Mutating a minibinder against an IrrE N-terminal-like domain

The target is the IrrE N-terminal-like domain-containing protein from Ruminococcus gnavus.

Target sequence: MEEKEQVEKLVEFAREVSKFLHITTPSIRYKEHGGYGSSWYDPETDTVYIGVEARTRDAYYDIAHEVRHKWQWVTDSDFYYSKYKEVGIVSLEEYRSQISEIDADAFAVLMTAIYLNEVVKLNGYSNKEKENIIRRAMKIAKEYNIKFPFEDYCGMMKITL

Starting binder: MSDELLDRFLRRYARFRPDADPADVVAVAELPSGAVVAQLADGTAVYVADDIAIEYDPDFVPYFPEVRAALDEYLRRDDRRR

Backbone model:
């Protein structure tokens, strides 16, 4: 019973996040990714791909992250992607340092808080990576007039800006 | 038989997969929301609404109960016709 509601909840979340950004909702494909279980957005097919690791956690963060990549492509692809490097070409640290990835993670933190009332702890990220994401989330929140408890969040994360 | 449901599935799915082959669809069902789910011959499962499609590679299927229920019902009806 709860599993049949999961599909409809994912669809509604994708719609709400897309409406928030004033873009159309991309399609979704659950697909095994060679060598990596991560998600991605393909602008050529307008599809968010959800990797195998989504089976061990909810896909909501990944959907928000990848829908933000759609927004980046639609809004200013030159700024976000002209020098963008895939994880297979650069180290994971270099990959995560790119503005397009920082921006997508920052947006996903905010969307999961707004629509799911969930706190994302960014486990597996370094303190520097968390700081970059939080600083970007502050800028996004200001742009969209989002209220988010950044002081409490930083305290929980043990991050001092 | 849900020939109308199959036609509805194919019309919606074609917006996302214009070259979809009707012969690949082995089961269809409608969800309470009005969305349509289908099982494809290659093991892929598909959810379609008017504005979105979700596709599931076989490693993620049959593990959504709506799709599994549709497939089981379809196969049960097919067995009774033999």
């Amino acid at each position: 019973m709860e599993e049949k509601e999961q599909v409809e909840k994912l669809v509604e979340f994708a719609r709400e996040v897309s409406k928030f950004l004033h873009i159309t909702t991309p399609s979704i494909r659950y697909k095994e990714h060679g060598g990596y279980g991560s998600s991605w957005y393909d602008p050529e097919t307008d599809t968010v791909y959800i990797g195998v690791e989504a089976r061990t956690r909810d896909a909501y963060y990944d959907i928000a992250h990848e829908v933000r990549h759609k927004w980046q492509w639609v809004t200013d692809s030159d700024f976000y992607y002209s020098k963008y490097k895939e994880v297979g070409i650069v180290s994971l640290e270099e990959y995560r340092s790119q503005i397009s990835e920082i921006d997508a993670d920052a947006f996903a933190v905010l969307m999961t808080a707004i629509y799911l009332n969930e706190v994302v702890k960014l486990n597996g990220y370094s303190n520097k990576e968390k700081e970059n994401i939080i600083r970007r989330a502050m800028k996004i929140a200001k742009e969209y007039n989002i209220k988010f408890p950044f002081e409490d969040y930083c305290g929980m994360m043990k991050i001092t800006l | 038989m849900s020939d109308e449901l199959l036609d509805r599935f194919l019309r919606r799915y074609a917006r996302f997969r214009p070259d979809a082959d009707p012969a690949d669809v082995v089961a269809v069902a409608e969800l309470p929301s009005g969305a349509v789910v289908a099982q494809l011959a290659d093991g892929t499962a598909v959810y379609v609404a008017d504005d979105i499609a979700i596709e599931y590679d076989p490693d993620f299927v049959p593990y959504f109960p709506e799709v599994r229920a549709a497939l089981d019902e379809y196969l049960r009806r097919d067995d009774r016709r033999r």

All structures and binding changes here are computed predictions, not laboratory measurements.

The first mutant is Y47F. Binder Tyr47 lies against Val7, Glu8 and Val11 on a target helix and hydrogen-bonds to Glu8. Predicted affinity decreases. Phe47 keeps the packing but cannot make the hydrogen bond, so the missing hydroxyl is the likely cause. A new hydrogen bond from binder Arg17 to target Thr47 does not compensate.

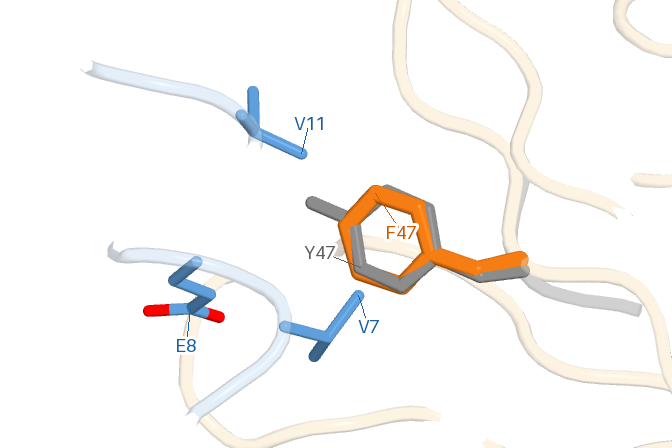
Y47F beside target Val7, Glu8 and Val11, with the old side chain gray, the new one orange and the target blue. These views use one predicted model apiece and draw its polar contacts as dashes; a bond that most other predictions lack is treated as absent in the text.

The starting design remains the baseline for I52V/Y56F/E66A. Binder Ile52 touches target Val11 and Thr25, Tyr56 rests on target Tyr30, and Glu66 meets target Lys4. The mutant is far less likely to bind, by the model, and has no reliable placement. Each mutation trims a contacting side chain, but their effects cannot be separated.

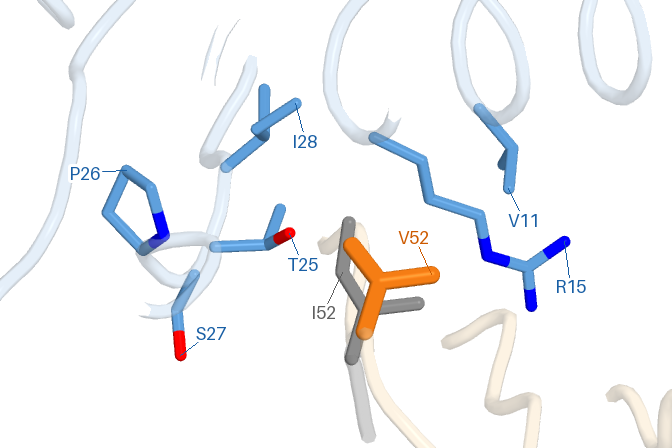
I52V near target Val11, Thr25 and Ile28.

In F16H/L31K/A53P, binder Phe16 and Leu31 only graze target Ser27 and Glu8, respectively, while the backbone of Ala53 hydrogen-bonds to target Ser27 and Ile28. Predicted affinity decreases sharply, leaving no dependable pose. Proline lacks an amide hydrogen and could disrupt the pairing of binder and target strands, though the other mutations may contribute.

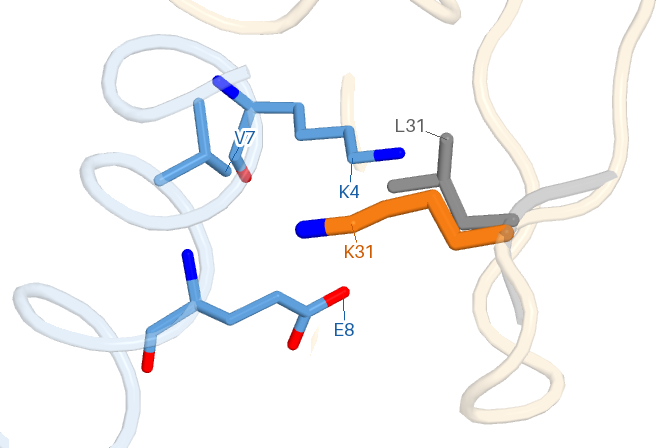
L31K on the baseline pose, near target Lys4, Val7 and Glu8.

E66G removes the helical binder side chain that lies against target Lys4. This is predicted to destabilize the complex. Gly66 just brushes target Glu5, while binder Phe64 and Val67 pick up contacts with target Gln6 and Val7. Losing an acid beside a lysine, or loosening the helix with glycine, may outweigh those gains.

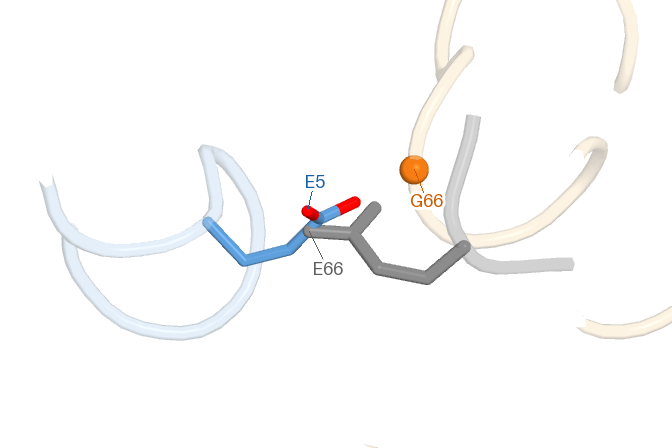
E66G near target Glu5, with the old binder overlaid on the new pose.

F60R replaces a binder ring nestled among target Tyr30, Lys31, Gly51 and Val52. Predicted affinity decreases greatly, and the model cannot place the binder with confidence. A flexible, charged side chain probably substitutes poorly for a hydrophobic ring here.

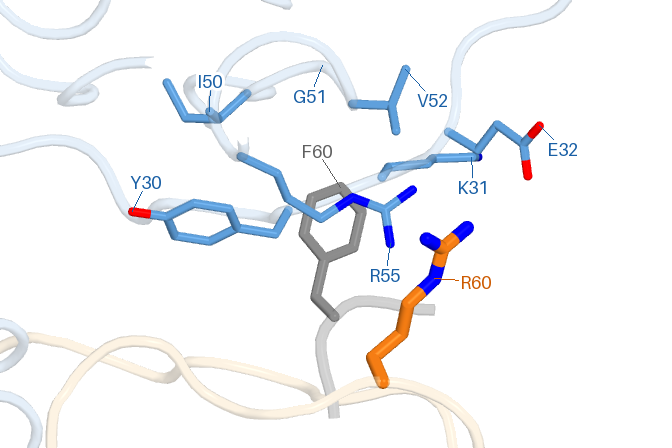
F60R on the baseline pose, among target Tyr30, Lys31, Gly51 and Val52.

Next is S33V/D51L/D59T. Binder Ser33 hydrogen-bonds to target Glu8, Asp51 forms a salt bridge with target Arg15, and Asp59 sits near the like-charged target Glu32. By the model, binding becomes much less likely, with no trustworthy pose. Valine and leucine cannot supply the original polar interactions, which may overwhelm any relief of repulsion at position 59.

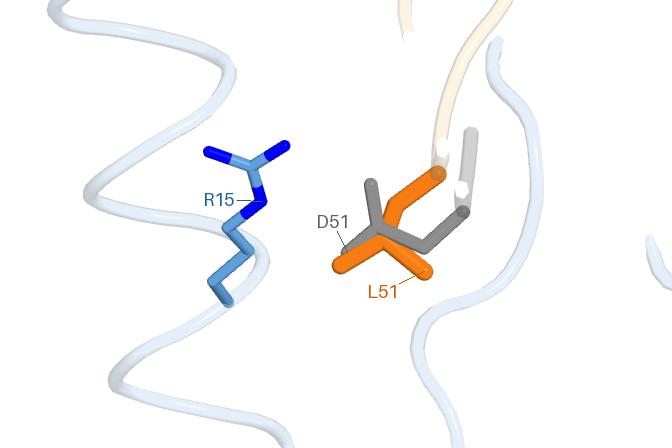
D51L on the baseline pose, beside target Arg15.

Y47N/E55Y/D57Y changes binder Tyr47, on the target's Val7, Glu8 and Val11, along with Glu55 and Asp57. Both acids form salt bridges with target Arg29 and backbone hydrogen bonds with the target strand. The combination is predicted to destabilize the complex severely, and no clear pose emerges. Losing both the ring and the charge pairs is a plausible explanation, although none is tested alone here.

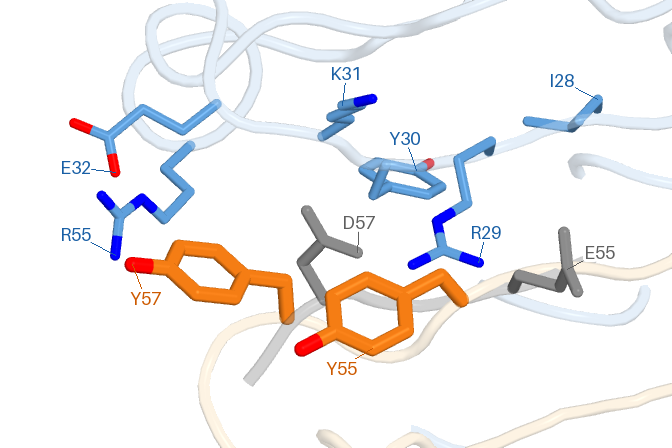
E55Y and D57Y on the baseline pose, along target Ile28, Arg29, Tyr30 and Lys31.

D24R reverses the charge of a binder loop residue that has no persistent contact with the target. Predicted affinity increases substantially, and this mutant becomes the baseline. Arg24 makes no steady contact either, but binder Arg17 loses its unfavorable proximity to target Arg29 and hydrogen-bonds to target Thr47. That bond also appears in Y47F, so it hardly explains the gain by itself. The effect is probably indirect, through binder conformation or overall charge.

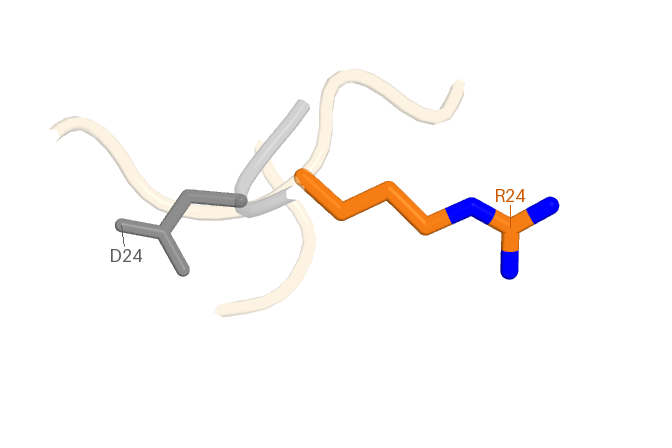
D24R, with no target residue close enough to be drawn.

On this baseline, D51E/E55D/E66H alters binder Asp51 and Glu66, which form salt bridges with target Arg15 and Lys4, and Glu55, which lies against target Arg29. Predicted affinity decreases steeply, and the binder's position becomes uncertain. Conserving charge at 51 and 55 still changes reach, and histidine removes the acid at 66; any of these could matter.

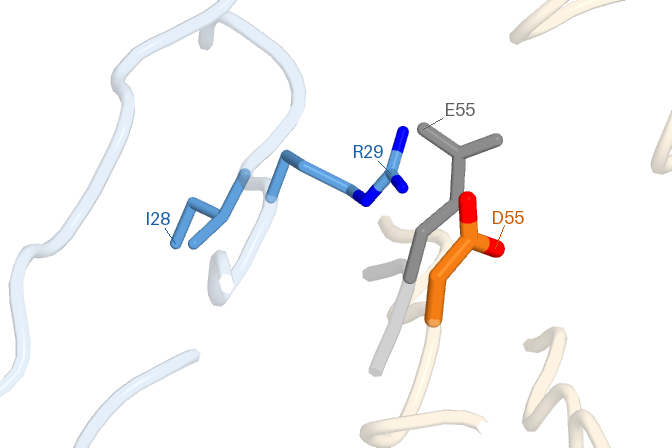
E55D on the baseline pose, beside target Ile28 and Arg29.

In F16Y/R17E/F64R, binder Phe16 skims target Ser27, Arg17 bonds to target Thr47, and Phe64 leans on target Lys4 and Val7. The model finds this mutant far less likely to bind and offers no convincing pose. Arginine may suit the greasy Val7 surface poorly, but the blame cannot be assigned to one mutation.

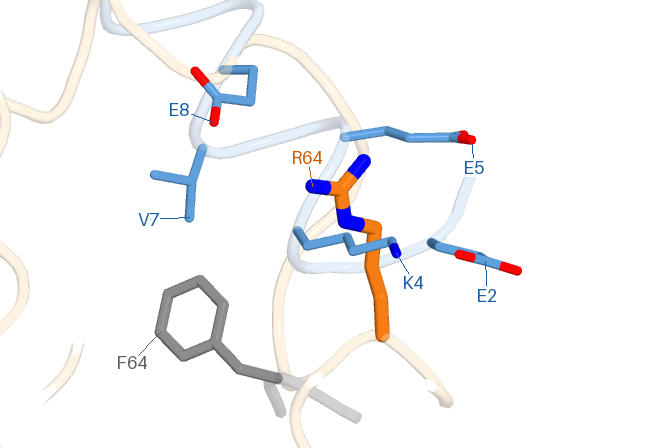
F64R on the baseline pose, near target Lys4, Glu5 and Val7.

V67I enlarges a helical binder residue that has no lasting target contact. It is predicted to destabilize the complex. Ile67 lightly touches target Val7, and binder Asp57 gains packing with target Tyr30. These contacts do not explain the decline.

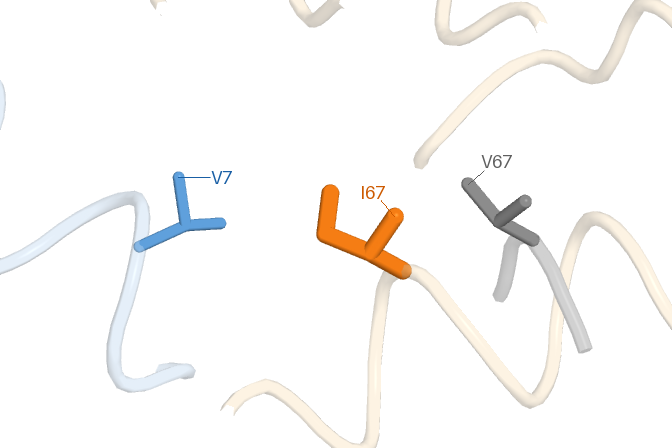
V67I beside target Val7, with the old binder overlaid on the new pose.

Y63F removes the hydroxyl of binder Tyr63, which has a hydrogen bond involving the backbone with target Glu3. Predicted affinity decreases markedly. Phe63 only grazes target Glu3 and Lys4, and the hydrogen bond is gone. Weaker anchoring of the target's N-terminal segment may be responsible.

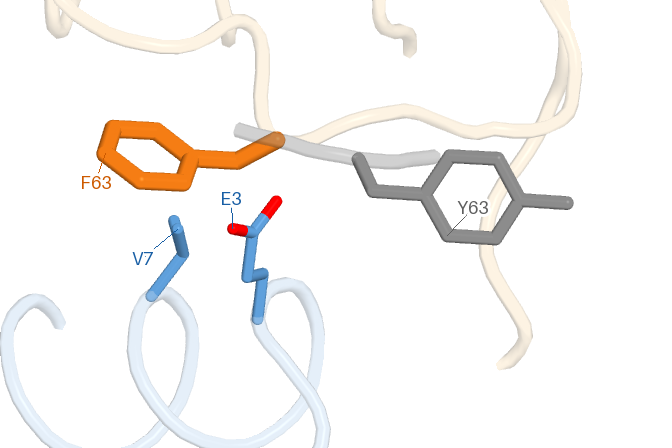
Y63F near target Glu3 and Val7.

F60D returns to binder Phe60, which in this baseline contacts target Tyr30, Lys31, Glu32 and Arg55. The mutation is predicted to destabilize the complex strongly, with no reliable pose. Since both charges fare badly here, the loss of the large hydrophobic ring is the likeliest common cause.

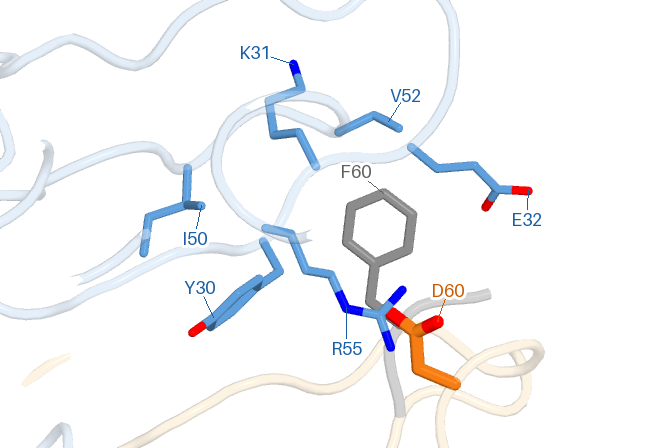
F60D on the baseline pose, among target Tyr30, Lys31, Glu32 and Arg55.

A35V adds bulk to a binder strand where Ala35 just reaches target Glu8. Binding is much less likely, by the model, which settles on no confident arrangement. A branched side chain may crowd Glu8 or the binder's own neighboring residues.

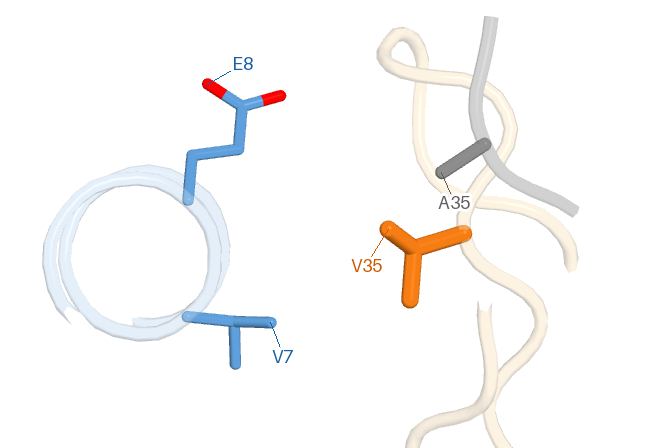
A35V near target Val7 and Glu8.

A49I enlarges another binder strand alanine, this one in glancing contact with target Arg15. Predicted affinity decreases by a wide margin, and the pose is unresolved. There may be too little room for isoleucine against the target helix.

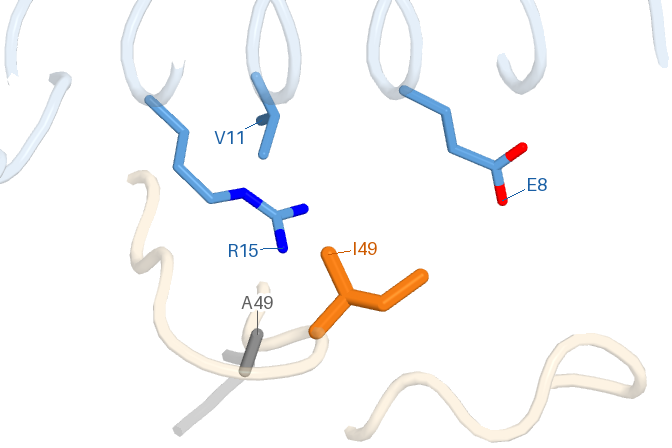
A49I near target Glu8, Val11 and Arg15.

Y56M/Y63L/D79R changes binder Tyr56, which rests on target Tyr30; Tyr63, bonded to target Glu3; and Asp79, which has no steady target contact. The mutations are predicted to stabilize the complex, and all three join D24R in the baseline. Leu63 forms a backbone-to-backbone hydrogen bond with target Glu5 and packs against target Ala54, while binder Val67 now meets target Val7. Met56 only brushes Tyr30, Arg79 stays out of contact, and binder Arg17 loses its bond to target Thr47. Repacking around the target's N-terminus may explain the gain, and would mean tyrosine is not essential at 63, but no mutation is isolated.

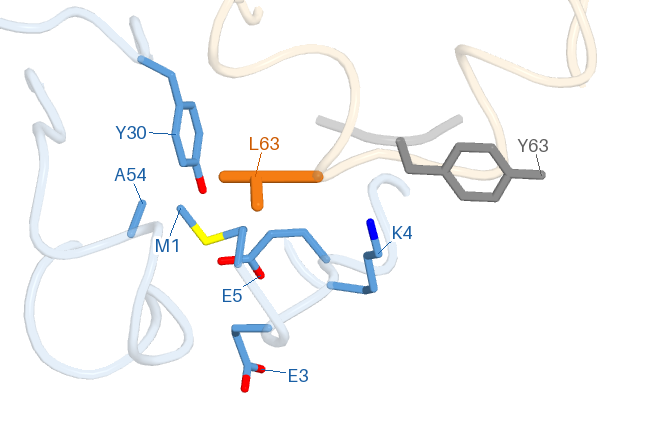
Y63L near target Glu3, Glu5 and Ala54, with the old binder overlaid on the new pose.

L63P replaces the binder leucine that now engages target Glu5 and Ala54. Predicted affinity decreases drastically, with no dependable pose. Proline cannot donate a backbone hydrogen bond and restricts the local conformation, so it probably disrupts this attachment.

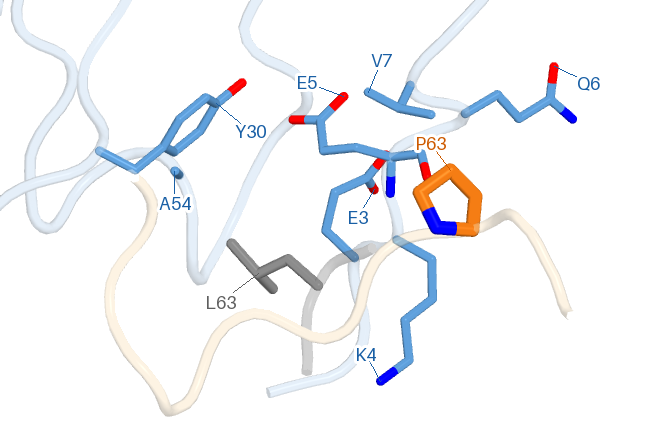
L63P on the baseline pose, near target Glu5 and Ala54.

I52M/M56S/L63R changes binder Ile52, seated against target Val11, Thr25 and Ile28; Met56, at the edge of target Tyr30; and Leu63, on target Glu5 and Ala54. The model rates the mutant far less likely to bind and cannot position it reliably. Altered shape at 52 and lost hydrophobic character at 56 and 63 are all possible causes.

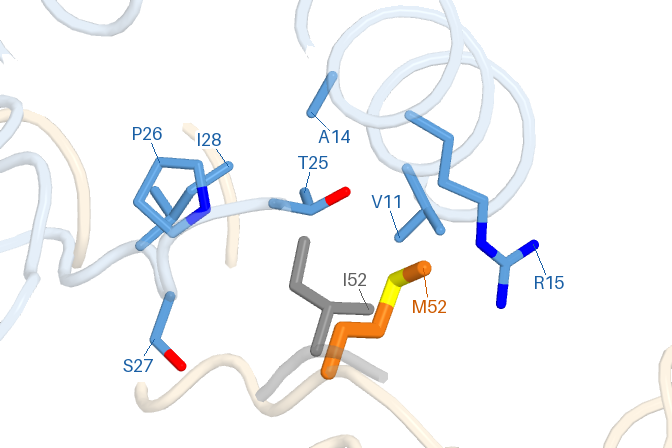
I52M on the baseline pose, near target Val11, Thr25 and Ile28.

The best design overall is D24R/Y56M/Y63L/D79R, with a confidently modelled interface and much higher predicted affinity than the start.

Final binder: MSDELLDRFLRRYARFRPDADPARVVAVAELPSGAVVAQLADGTAVYVADDIAIEMDPDFVPLFPEVRAALDEYLRRDRRRR

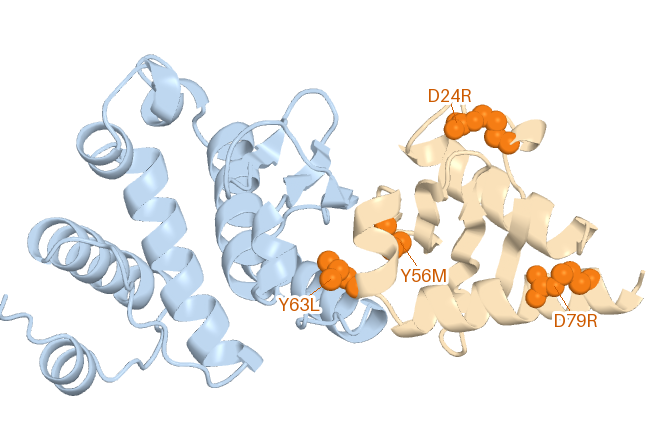
The final complex, with the target pale blue, the binder pale orange and the side chains that differ from the start as orange spheres.

The predictions favor a binder that pairs its backbone, through Ala53, Glu55 and Asp57, with the target strand from Ser27 to Tyr30. Hydrophobic Ile52 and Ile54 cover target Val11 and Ile28, and a large hydrophobic ring at 60 sits beside target Tyr30. Tyrosine is preferred to phenylalanine at 47, where it both packs on the target helix and, like Ser33, hydrogen-bonds to target Glu8. Acids at binder positions 51, 57 and 59 complement target Arg15, Arg29 and Arg55, though they are never tested singly.

Near the target's N-terminus, the favored design uses Leu63 for a backbone bond to Glu5 and packing on Ala54, with Phe64, Glu66 and Val67 gathered around target Val7. Away from the interface, arginine is favored over aspartate at 24. The predictions argue against charge at binder position 60, branched bulk at 35 and 49, proline or phenylalanine at 63, glycine at 66, isoleucine at 67 and, less certainly, proline in the pairing strand.